# Reading a nanobody interface, one mutant at a time

The target is a MerR family transcriptional regulator from Bacteroidota; the sequence shown may be one domain of it. Proteins of this family bind DNA and regulate transcription. The binder is a nanobody of 117 residues.

Target sequence: MQDLISQDECCVQYNIESSFIQALGEYGLLEITTVAETTYVHAEQLHELEKFIRLHYDLNINMEGIDAIAHLLSKVQNLQQKNNYLRRRLLVLGDDEDIV

Starting binder sequence: QVQLQESGGGLVQAGGSLRLSCKASGITDGIDSITWYRQAPGKERELVALITGSGFTFTVDSVKGRFTISRDNVQNTVYLEMNNLKPEDTAVYYCNAERGFFGESYWGQGTQVTVSS

Predicted structure:
Amino acid sequence: MQDLISQDECCVQYNIESSFIQALGEYGLLEITTVAETTYVHAEQLHELEKFIRLHYDLNINMEGIDAIAHLLSKVQNLQQKNNYLRRRLLVLGDDEDIV
Amino acid sequence: QVQLQESGGGLVQAGGSLRLSCKASGITDGIDSITWYRQAPGKERELVALITGSGFTFTVDSVKGRFTISRDNVQNTVYLEMNNLKPEDTAVYYCNAERGFFGESYWGQGTQVTVSS
């Protein structure tokens, strides 16, 4: 609730189109909340929004490309989590004295 | 690895001021955002203020006008200036850092702020 920032403020701050924020919401890349007919972005997602802005406005990547990149990043994060889990298991096994 | 160290907490009387620091160390290139949270005993951790990689700042309504967040990119340090402190601001204050395009997240251990009436 208290962590909401309006779409209009985001557009002014970043010099971007409201249609871009709306497209991010439609693709499920950004959580959008509507309160009393005003559209809001969660302040904690501003770092993600800034990444999407760089992809779109600085690198000229279209929405389909941004969606593909977001999917690949999710996959990398999942693989990193699995890797960290396996490494922790190996360290525990390697750090345990042979009980037997 | 990125490590975060909060400092500047303490005991202060209502109406007083404190400046919190969140200093990042380790591999610190690519820190995109720093967020301050606070947690009072028995309550959920709540957002207080944040500053993004582009320098955009946000503060929640309950502290707007009293707290100011700023960043020194050379020092990799973020400050939270807390003015006109109230007893309800009493909490452990944590900083959280987001790093790199993958959104890696790091937390400090927290610093206690106590505001006496």

Both chains are numbered sequentially, so binder positions do not follow antibody numbering schemes. Structures and binding outcomes alike come from a structure prediction model; none were measured.

## The site

The target offers a mixed surface. Its strand residues Leu4 and Ile5 form a greasy patch with Ala43 and Leu46 on a helix. Nearby helices add charged residues (Glu44, Glu50, Lys51, Arg54) and a second greasy patch around Leu55, Ile69 and Leu73, bordered by Gln77 and Gln80.

In the starting model, the binder's CDR2 covers the first patch: Leu50 sits on Ala43, Phe56 and Phe58 reach the strand, and Thr52 and Ser54 hydrogen-bond to Glu50. CDR3 covers the second, with Phe101 and Phe102 at its center. From the framework, Tyr37 meets Glu44, Leu47 meets Asp3 and Val60 meets Gln2.

Each trial below mutates the current lead, which at first is the starting design. A mutant replaces the lead only if it is predicted to bind better.

## Trial 1: arginine in place of Ser33, serine in place of Leu50, tryptophan in place of Phe102

In the current lead, Ser33 (CDR1) touches the target's His47, and Leu50 (CDR2) rests on Ala43. Phe102 (CDR3) covers Leu73, while its backbone hydrogen-bonds to Gln77. Does this triple mutant gain or lose affinity relative to the current lead?

Result: It is predicted to lose affinity, by a large margin, and the lead stays. The model no longer settles on one way of docking, so there are no new contacts to read. One possible reason is that small, polar serine gives Ala43 less greasy surface than leucine did.

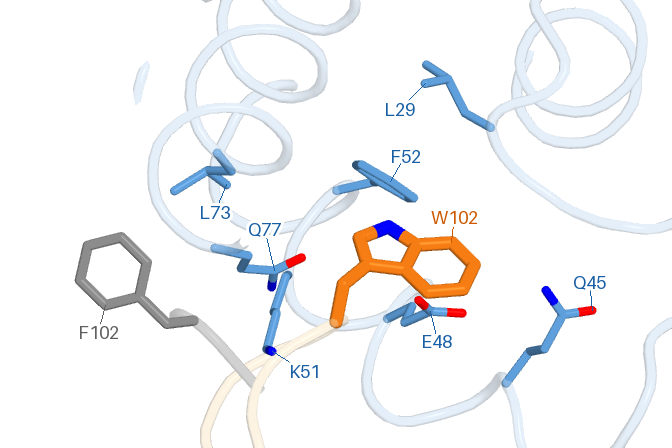
Tryptophan (orange) in place of Phe102 (gray), laid onto the earlier design's pose, with target residues including Lys51, Leu73 and Gln77 in blue. Dashes in these pictures mark polar contacts in a single prediction; some don't hold up in repeat predictions, and the text doesn't count them.

## Trial 2: glutamine in place of Leu50, tyrosine in place of Phe58, glutamine in place of Phe102

Leu50 and Phe102 are mutated again, now both to glutamine. The third mutation is at Phe58 (CDR2), which lies against the target's Asp3, Leu4, Ile5 and Ala43. Is this mutant expected to keep, gain or lose binding?

Result: It is likely to lose binding, and heavily; the lead is unchanged. No reliable docked arrangement emerges. Glutamine is polar, which probably suits Ala43 and Leu73 poorly, though the three mutations cannot be separated.

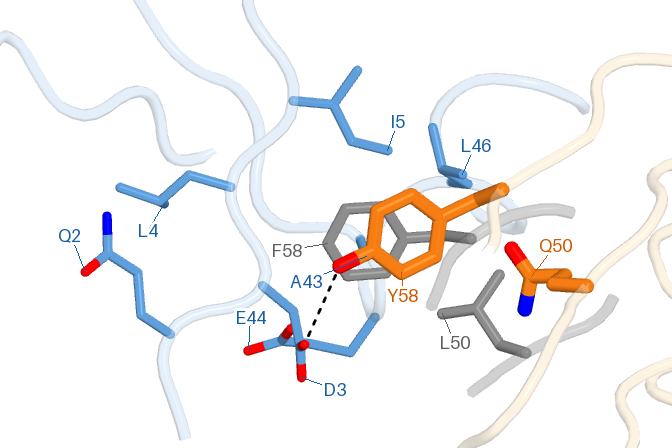
Tyrosine in place of Phe58 and glutamine in place of Leu50, with target residues including Leu4, Ile5 and Ala43.

## Trial 3: serine in place of Phe58, alanine in place of Glu98, tyrosine in place of Gly100

Phe58 still spans Asp3, Leu4, Ile5 and Ala43. In CDR3, Glu98 touches His47, and the backbone of Gly100 hydrogen-bonds to Lys51. How would you rate this set of mutations for binding?

Result: Harmful, most likely, and severely so; the lead stands. The model cannot place this mutant with any certainty. Serine lacks the aromatic ring that covered the strand, which may be part of the cause.

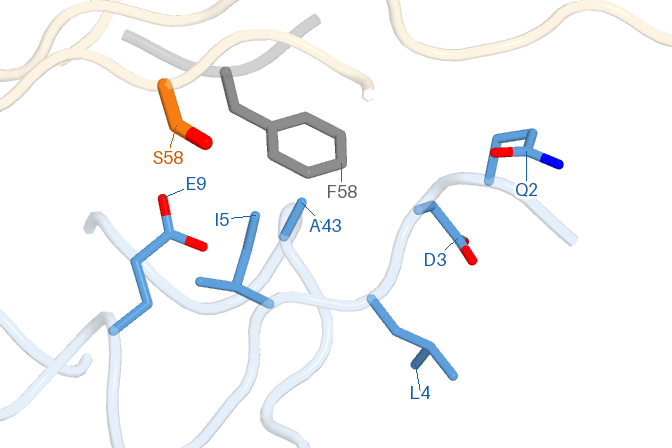
Serine in place of Phe58, with target residues including Asp3, Leu4, Ile5 and Ala43.

## Trial 4: methionine in place of Leu50, serine in place of Thr52

These are two gentle-looking mutations in CDR2. Leu50 contacts Ala43; Thr52 lies against Leu46 and Glu50 and hydrogen-bonds to Glu50. What change in predicted affinity follows?

Result: Predicted affinity falls, again by a lot, and the lead is kept. The docked pose is lost. Methionine is still greasy and serine still has a hydroxyl, so the old contacts do not readily explain so large a drop.

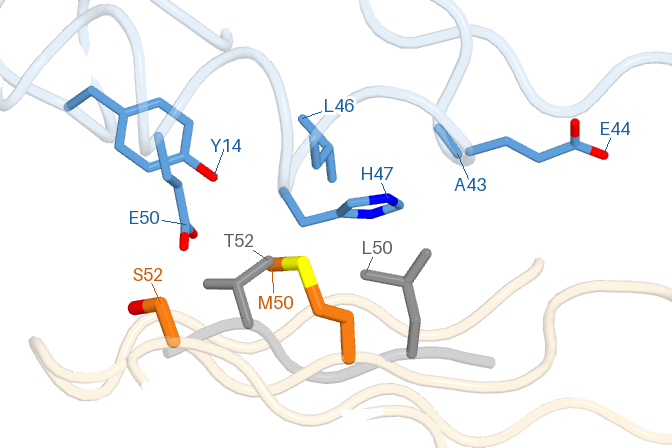
Methionine in place of Leu50 and serine in place of Thr52, with target residues including Ala43, Leu46 and Glu50.

## Trial 5: alanine in place of Asp32, alanine in place of Gly100, valine in place of Gly103

Asp32 (CDR1) only grazes the target's Lys51 and Arg54, and Gly103 (CDR3) only grazes Lys51. Gly100 contributes its backbone hydrogen bond to Lys51. What do these mutations do to binding?

Result: They are predicted to weaken it greatly, so the lead does not change. No dependable pose is left to inspect. Alanine removes a negative charge close to two positive target residues, a plausible contributor among three mutations.

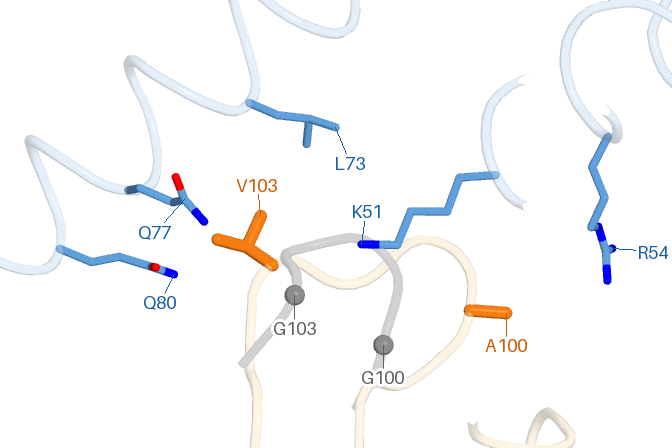
Valine in place of Gly103 and alanine in place of Gly100, with target residues including Lys51, Leu73 and Gln77.

## Trial 6: glycine in place of Ser54, histidine in place of Phe101

Ser54 (CDR2) hydrogen-bonds to Glu50 through both backbone and side chain. Phe101 (CDR3) packs against Lys51, Leu55 and Leu73, and its backbone hydrogen-bonds to Lys51. Briefly, how does this double mutant affect binding?

Result: It impairs binding badly, according to the prediction, and the lead remains. The model gives no trustworthy placement. Histidine is more polar than phenylalanine, so it probably fits less well against the two leucines.

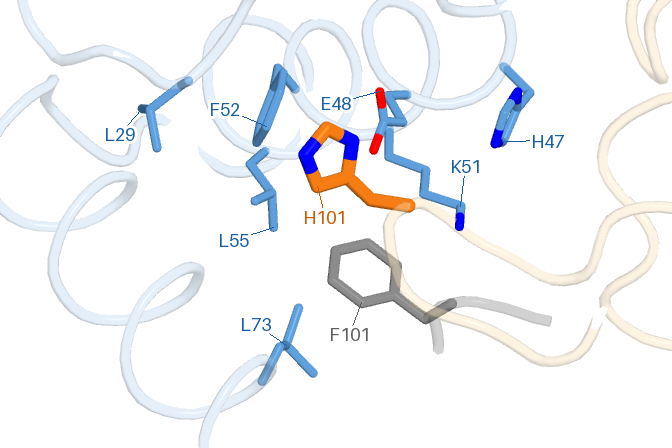
Histidine in place of Phe101, laid onto the earlier design's pose, with target residues including Lys51, Leu55 and Leu73.

## Trial 7: glutamine in place of Gly100, proline in place of Phe101, histidine in place of Phe102

Three neighbors in CDR3 change at once. All three hydrogen-bond to the target through their backbones: Gly100 and Phe101 to Lys51, Phe102 to Gln77. The two phenylalanines also cover Leu73. Does the mutant gain or lose affinity against the current lead?

Result: A large loss of affinity is predicted, and the lead holds its place. The binder is no longer docked consistently. Proline has no aromatic ring and is unusually rigid, so it is likely a poor stand-in for Phe101.

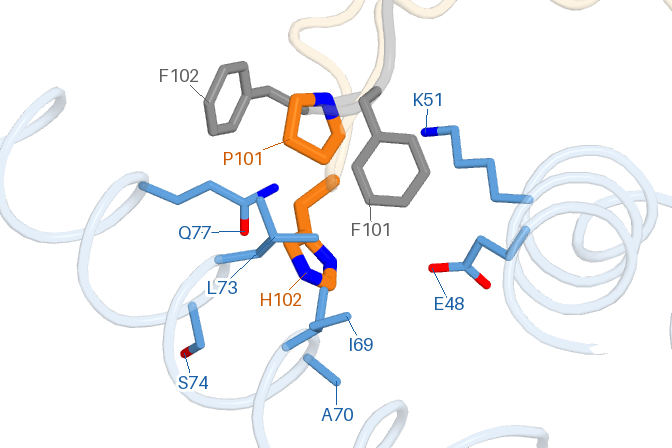
Histidine in place of Phe102 and proline in place of Phe101, laid onto the earlier design's pose, with target residues including Lys51, Leu73 and Gln77.

## Trial 8: alanine in place of Thr52, phenylalanine in place of Glu98, methionine in place of Gly103

Thr52 contacts Leu46 and Glu50 and hydrogen-bonds to Glu50. Glu98 touches His47, and Gly103 sits at the edge of Lys51. Should this mutant keep, gain or lose binding?

Result: It will likely lose binding, by a wide margin; the lead is retained. Once more, the pose is too uncertain to interpret. Alanine has no hydroxyl, so its side chain cannot replace threonine's hydrogen bond to Glu50.

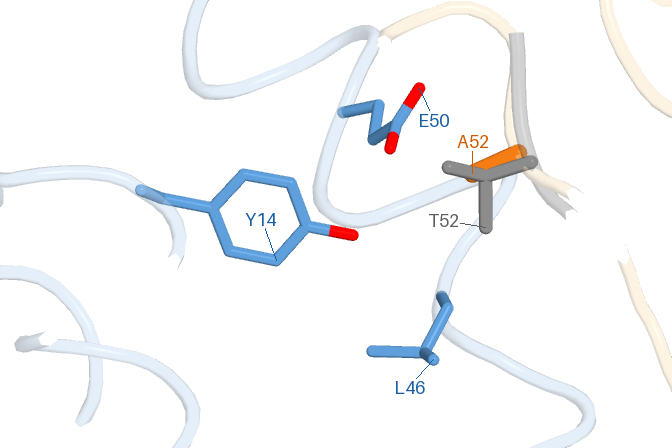
Alanine in place of Thr52, with the target's Tyr14, Leu46 and Glu50.

## Trial 9: serine in place of Gly30, glutamate in place of Asp32, valine in place of Phe102

Gly30 (CDR1) has no steady contact with the target. Asp32 grazes Lys51 and Arg54. Phe102 covers Leu73 and hydrogen-bonds to Gln77 through its backbone. How would you rate these mutations?

Result: Beneficial, most likely, and this mutant becomes the current lead. Glu32 now forms a salt bridge with the target's Arg54 and contacts His47 and Lys51. Val102 keeps the backbone hydrogen bond and moves its side-chain contacts to Val76 and Gln77. Ser30 still touches nothing steadily. Glutamate carries the same charge as aspartate on a longer side chain, which may help it reach Arg54.

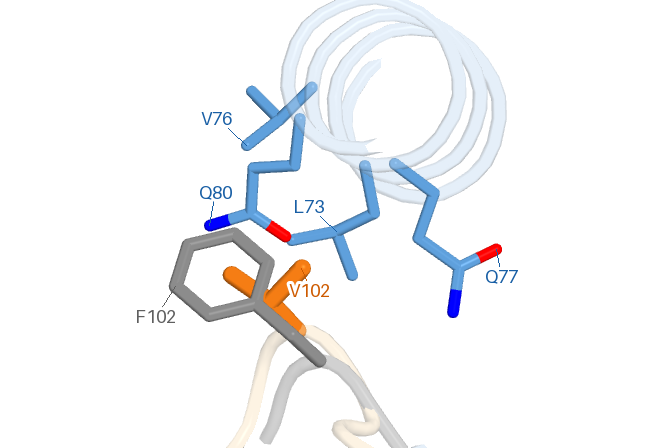
Valine in place of Phe102, with the target's Leu73, Val76, Gln77 and Gln80.

## Trial 10: glycine in place of Thr52, aspartate in place of Phe101

Thr52 keeps its contacts with Leu46 and Glu50 in the new lead. Phe101 still lies against Lys51, Leu55 and Leu73. Describe the resulting change in predicted affinity.

Result: Predicted affinity falls steeply, and the lead is not replaced. No stable docking survives. Aspartate is small and charged, so it probably suits Leu55 and Leu73 badly; removing threonine's side chain may also matter.

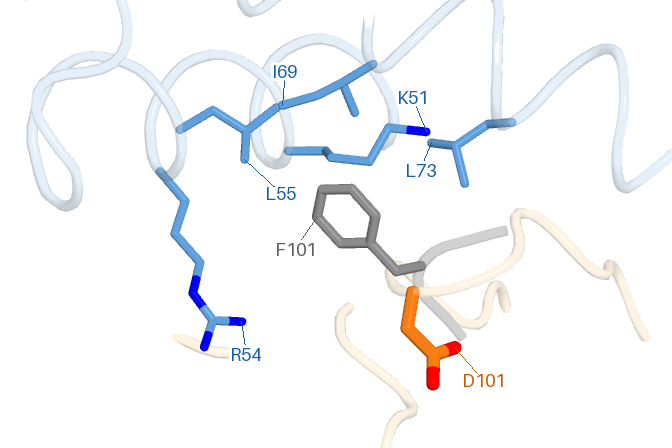
Aspartate in place of Phe101, with target residues including Lys51, Leu55 and Leu73.

## Trial 11: leucine in place of Phe56, isoleucine in place of Glu98, leucine in place of Glu104

Phe56 (CDR2) covers Ile5, Gln13, Tyr14 and Leu46. Glu98 touches His47, and Glu104 (CDR3) only brushes Gln80. What does this mutant do for binding?

Result: It is predicted to strengthen binding, and it takes over as the current lead. Leu56 keeps Gln13 and Tyr14, Ile98 stays on His47, and Leu104 now sits firmly against Gln80. Contacts from Glu32 to Lys51 and from Ser33 to His47 disappear. Two charged side chains give way to greasy ones, which may favor burial here, but no single mutation can claim the gain.

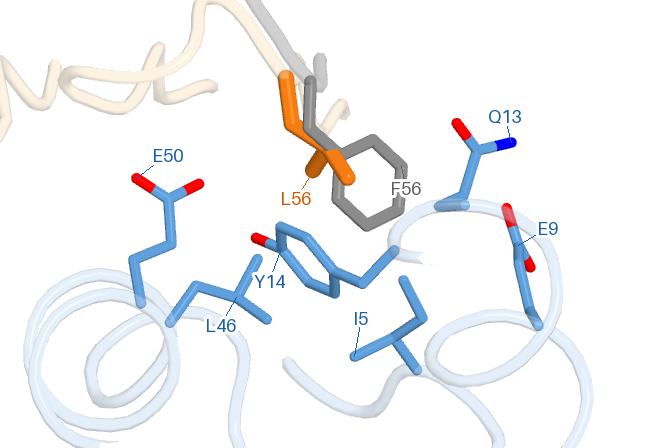
Leucine in place of Phe56, with target residues including Ile5, Gln13, Tyr14 and Leu46.

## Trial 12: aspartate in place of Glu32, glutamate in place of Ile98, phenylalanine in place of Val102

All three mutations restore residues of the starting design. In the current lead, Glu32 holds the salt bridge to Arg54, and Ile98 touches His47. Val102 contacts Val76 and Gln77, with a backbone hydrogen bond to Gln77. Briefly, what happens to binding?

Result: The prediction is that it is strongly impaired, so the lead stays. The model finds no convincing pose. Aspartate's shorter side chain may not sustain the salt bridge, but the other two reversals could matter as much.

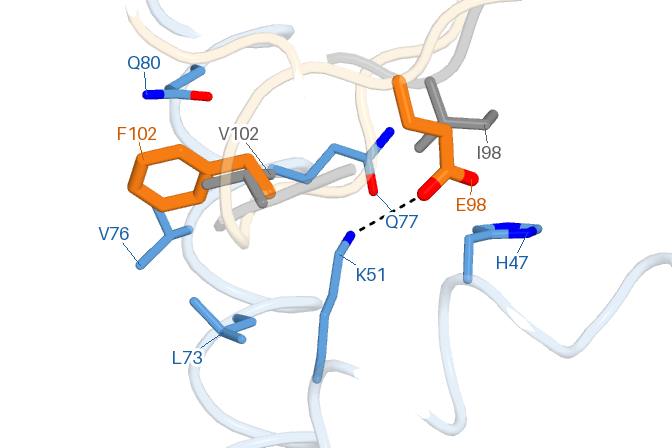
Phenylalanine in place of Val102 and glutamate in place of Ile98, with target residues including His47, Val76 and Gln77.

## Trial 13: tyrosine in place of Ser54, isoleucine in place of Arg99

Ser54 hydrogen-bonds to Glu50 through backbone and side chain. Arg99 (CDR3) has no steady target contact. Does this mutant gain or lose affinity relative to the current lead?

Result: It is predicted to gain affinity, and it becomes the current lead. Tyr54 contacts Tyr14, Glu50 and Arg54, and its side chain hydrogen-bonds to the backbone of Glu50. Its own backbone bond to Glu50 remains. Gly53 adds another backbone hydrogen bond to Glu50, and Phe101 reaches Ile69. Tyrosine's larger, aromatic side chain plausibly accounts for the wider contact; Ile99 still touches nothing steadily.

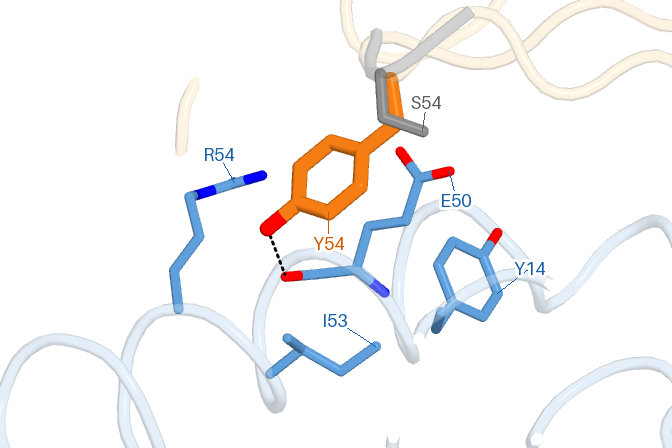
Tyrosine in place of Ser54, with the target's Tyr14, Glu50, Ile53 and Arg54.

## Trial 14: lysine in place of Thr52, phenylalanine in place of Gly53, glutamine in place of Tyr54

Three adjacent CDR2 residues change, and all of them engage Glu50. Thr52 also contacts Leu46, and Tyr54 also contacts Tyr14 and Arg54. Would you expect binding to be kept, gained or lost?

Result: Binding is likely lost to a large degree, and the lead survives. The mutant has no well-defined pose. Phenylalanine is far bulkier than glycine, so crowding at position 53 is one possibility.

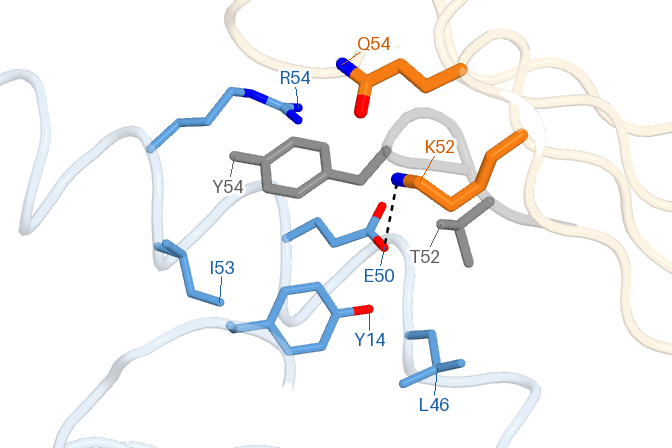
Lysine in place of Thr52 and glutamine in place of Tyr54, with target residues including Tyr14, Leu46, Glu50 and Arg54.

## Trial 15: serine in place of Tyr54, phenylalanine in place of Leu56

Both mutations bring back starting residues. Tyr54 covers Tyr14, Glu50 and Arg54, and Leu56 contacts Gln13, Tyr14 and Leu46. How would you rate the pair?

Result: Neutral, most likely, so the lead is kept. Ser54 retains backbone and side-chain hydrogen bonds to Glu50, while Gly53 loses its own. Phe56 regains Ile5, and Ser62 gains a hydrogen bond to Gln2. The gains and losses may roughly cancel.

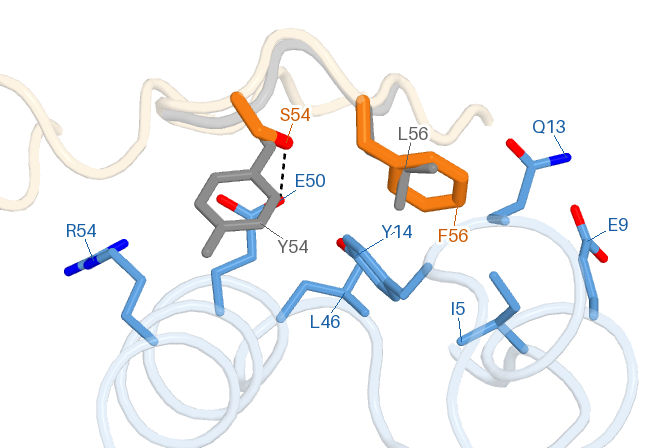
Phenylalanine in place of Leu56 and serine in place of Tyr54, with target residues including Ile5, Tyr14, Glu50 and Arg54.

## Trial 16: methionine in place of Glu32, tyrosine in place of Thr52

Glu32 holds the salt bridge to Arg54. Thr52 contacts Leu46 and Glu50 and hydrogen-bonds to Glu50. Describe the change in predicted affinity.

Result: Predicted affinity falls far, and the lead does not move. This time the contacts can be read. Met32 touches Lys51, but being uncharged it cannot form the salt bridge. Tyr52 turns to Leu46, His47 and the backbone of Ala43, giving up Glu50. Tyr54's side-chain hydrogen bond, Phe58's contact with Leu4 and Val60's with Gln2 also vanish.

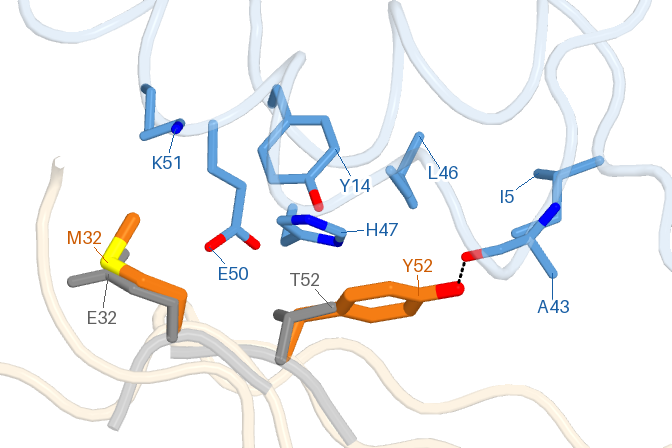
Tyrosine in place of Thr52 and methionine in place of Glu32, with target residues including Ala43, Leu46, His47 and Lys51.

## Trial 17: phenylalanine in place of Leu50, proline in place of Tyr54

Leu50 rests on Ala43. Tyr54 has its contacts with Tyr14, Glu50 and Arg54, plus hydrogen bonds to Glu50 from backbone and side chain. What does this double mutant do to binding?

Result: It is predicted to weaken binding greatly, leaving the lead in place. The docking becomes unreliable. Proline's side chain cannot hydrogen-bond as tyrosine's does, though the larger residue at position 50 may be equally to blame.

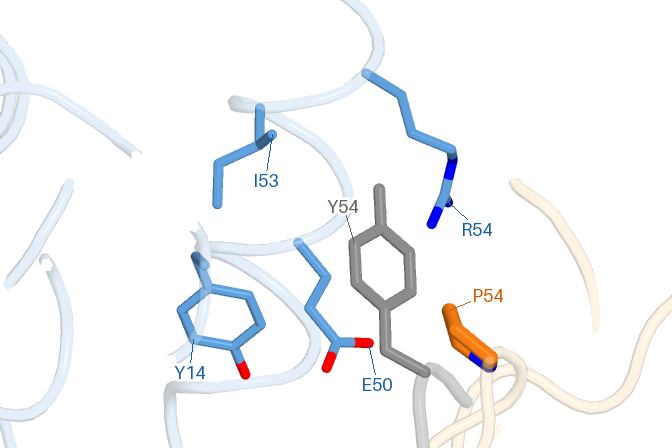
Proline in place of Tyr54, with the target's Tyr14, Glu50, Ile53 and Arg54.

## Trial 18: glycine in place of Tyr54, phenylalanine in place of Leu56, serine in place of Gly103

Tyr54 and Leu56 have the contacts described above. Gly103 now hydrogen-bonds to Gln77 through its backbone. Briefly, what is the effect on binding?

Result: No real effect is predicted, and the lead stays. Gly54 keeps only the backbone hydrogen bond to Glu50. Phe56 adds Ile5, and Ser103 adds side-chain hydrogen bonds to Glu48 and Lys51. Contacts from Gly53 to Glu50, Phe58 to Leu4 and Leu104 to Gln77 are lost. Again, the changes may offset one another.

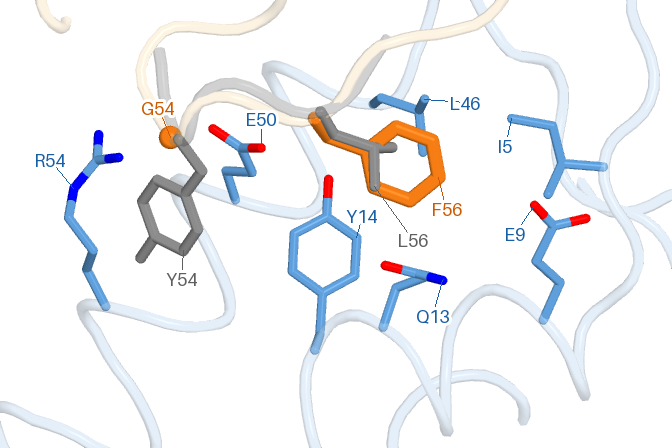
Phenylalanine in place of Leu56 and glycine in place of Tyr54, with target residues including Ile5, Tyr14, Glu50 and Arg54.

## The best design

The overall best is the mutant from Trial 13, which is predicted to bind far better than the starting design, with a confidently modelled interface.

Final binder sequence: QVQLQESGGGLVQAGGSLRLSCKASGITDSIESITWYRQAPGKERELVALITGYGLTFTVDSVKGRFTISRDNVQNTVYLEMNNLKPEDTAVYYCNAIIGFVGLSYWGQGTQVTVSS

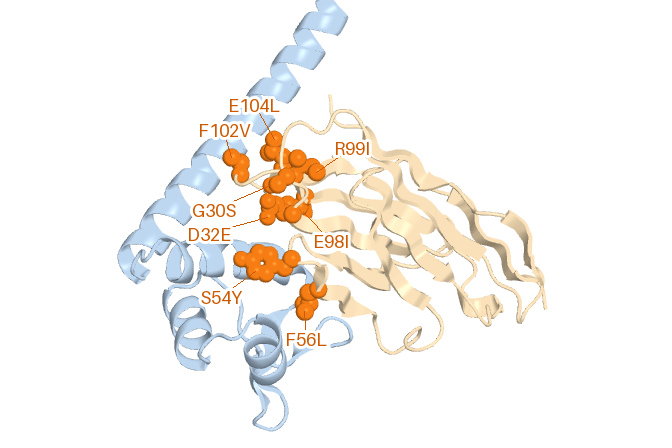
The whole final complex, with the target in pale blue, the binder in pale orange, and side chains that differ from the start as orange spheres.

## What this target wants from a binder

The predictions favor a greasy CDR2 face with one polar anchor. Leu50 on Ala43 and Phe58 on the strand are best left alone: every mutant that changes either is predicted to do much worse, although always alongside other mutations. The same holds for Thr52, the anchor on Glu50, where serine, alanine, glycine, lysine and tyrosine all appear in losing mutants. Position 56 accepts leucine or phenylalanine. Position 54 is forgiving: tyrosine arrives with a gain, yet serine and glycine appear in mutants predicted to do about as well. Proline and glutamine there appear only in losing ones.

In CDR1, a negative charge with enough reach looks valuable at position 32. Glutamate pairs with the target's Arg54, while alanine, methionine and the shorter aspartate all feature in losses.

In CDR3, Phe101 is the greasy center, covering Leu55, Ile69 and Leu73; histidine, proline and aspartate are all poor company for it there. Valine at 102, isoleucine at 98 and leucine at 104 belong to the best design, though each arrived with other mutations. Gly100 is best kept, and position 103 seems to tolerate serine but not, on this evidence, valine or methionine.

The broad advice is to keep greasy side chains over the greasy patches, match charge to Arg54, preserve the hydrogen bonds to Glu50, and avoid changing several anchors at once. These are patterns in predictions, and only an experiment can show whether any of these designs binds.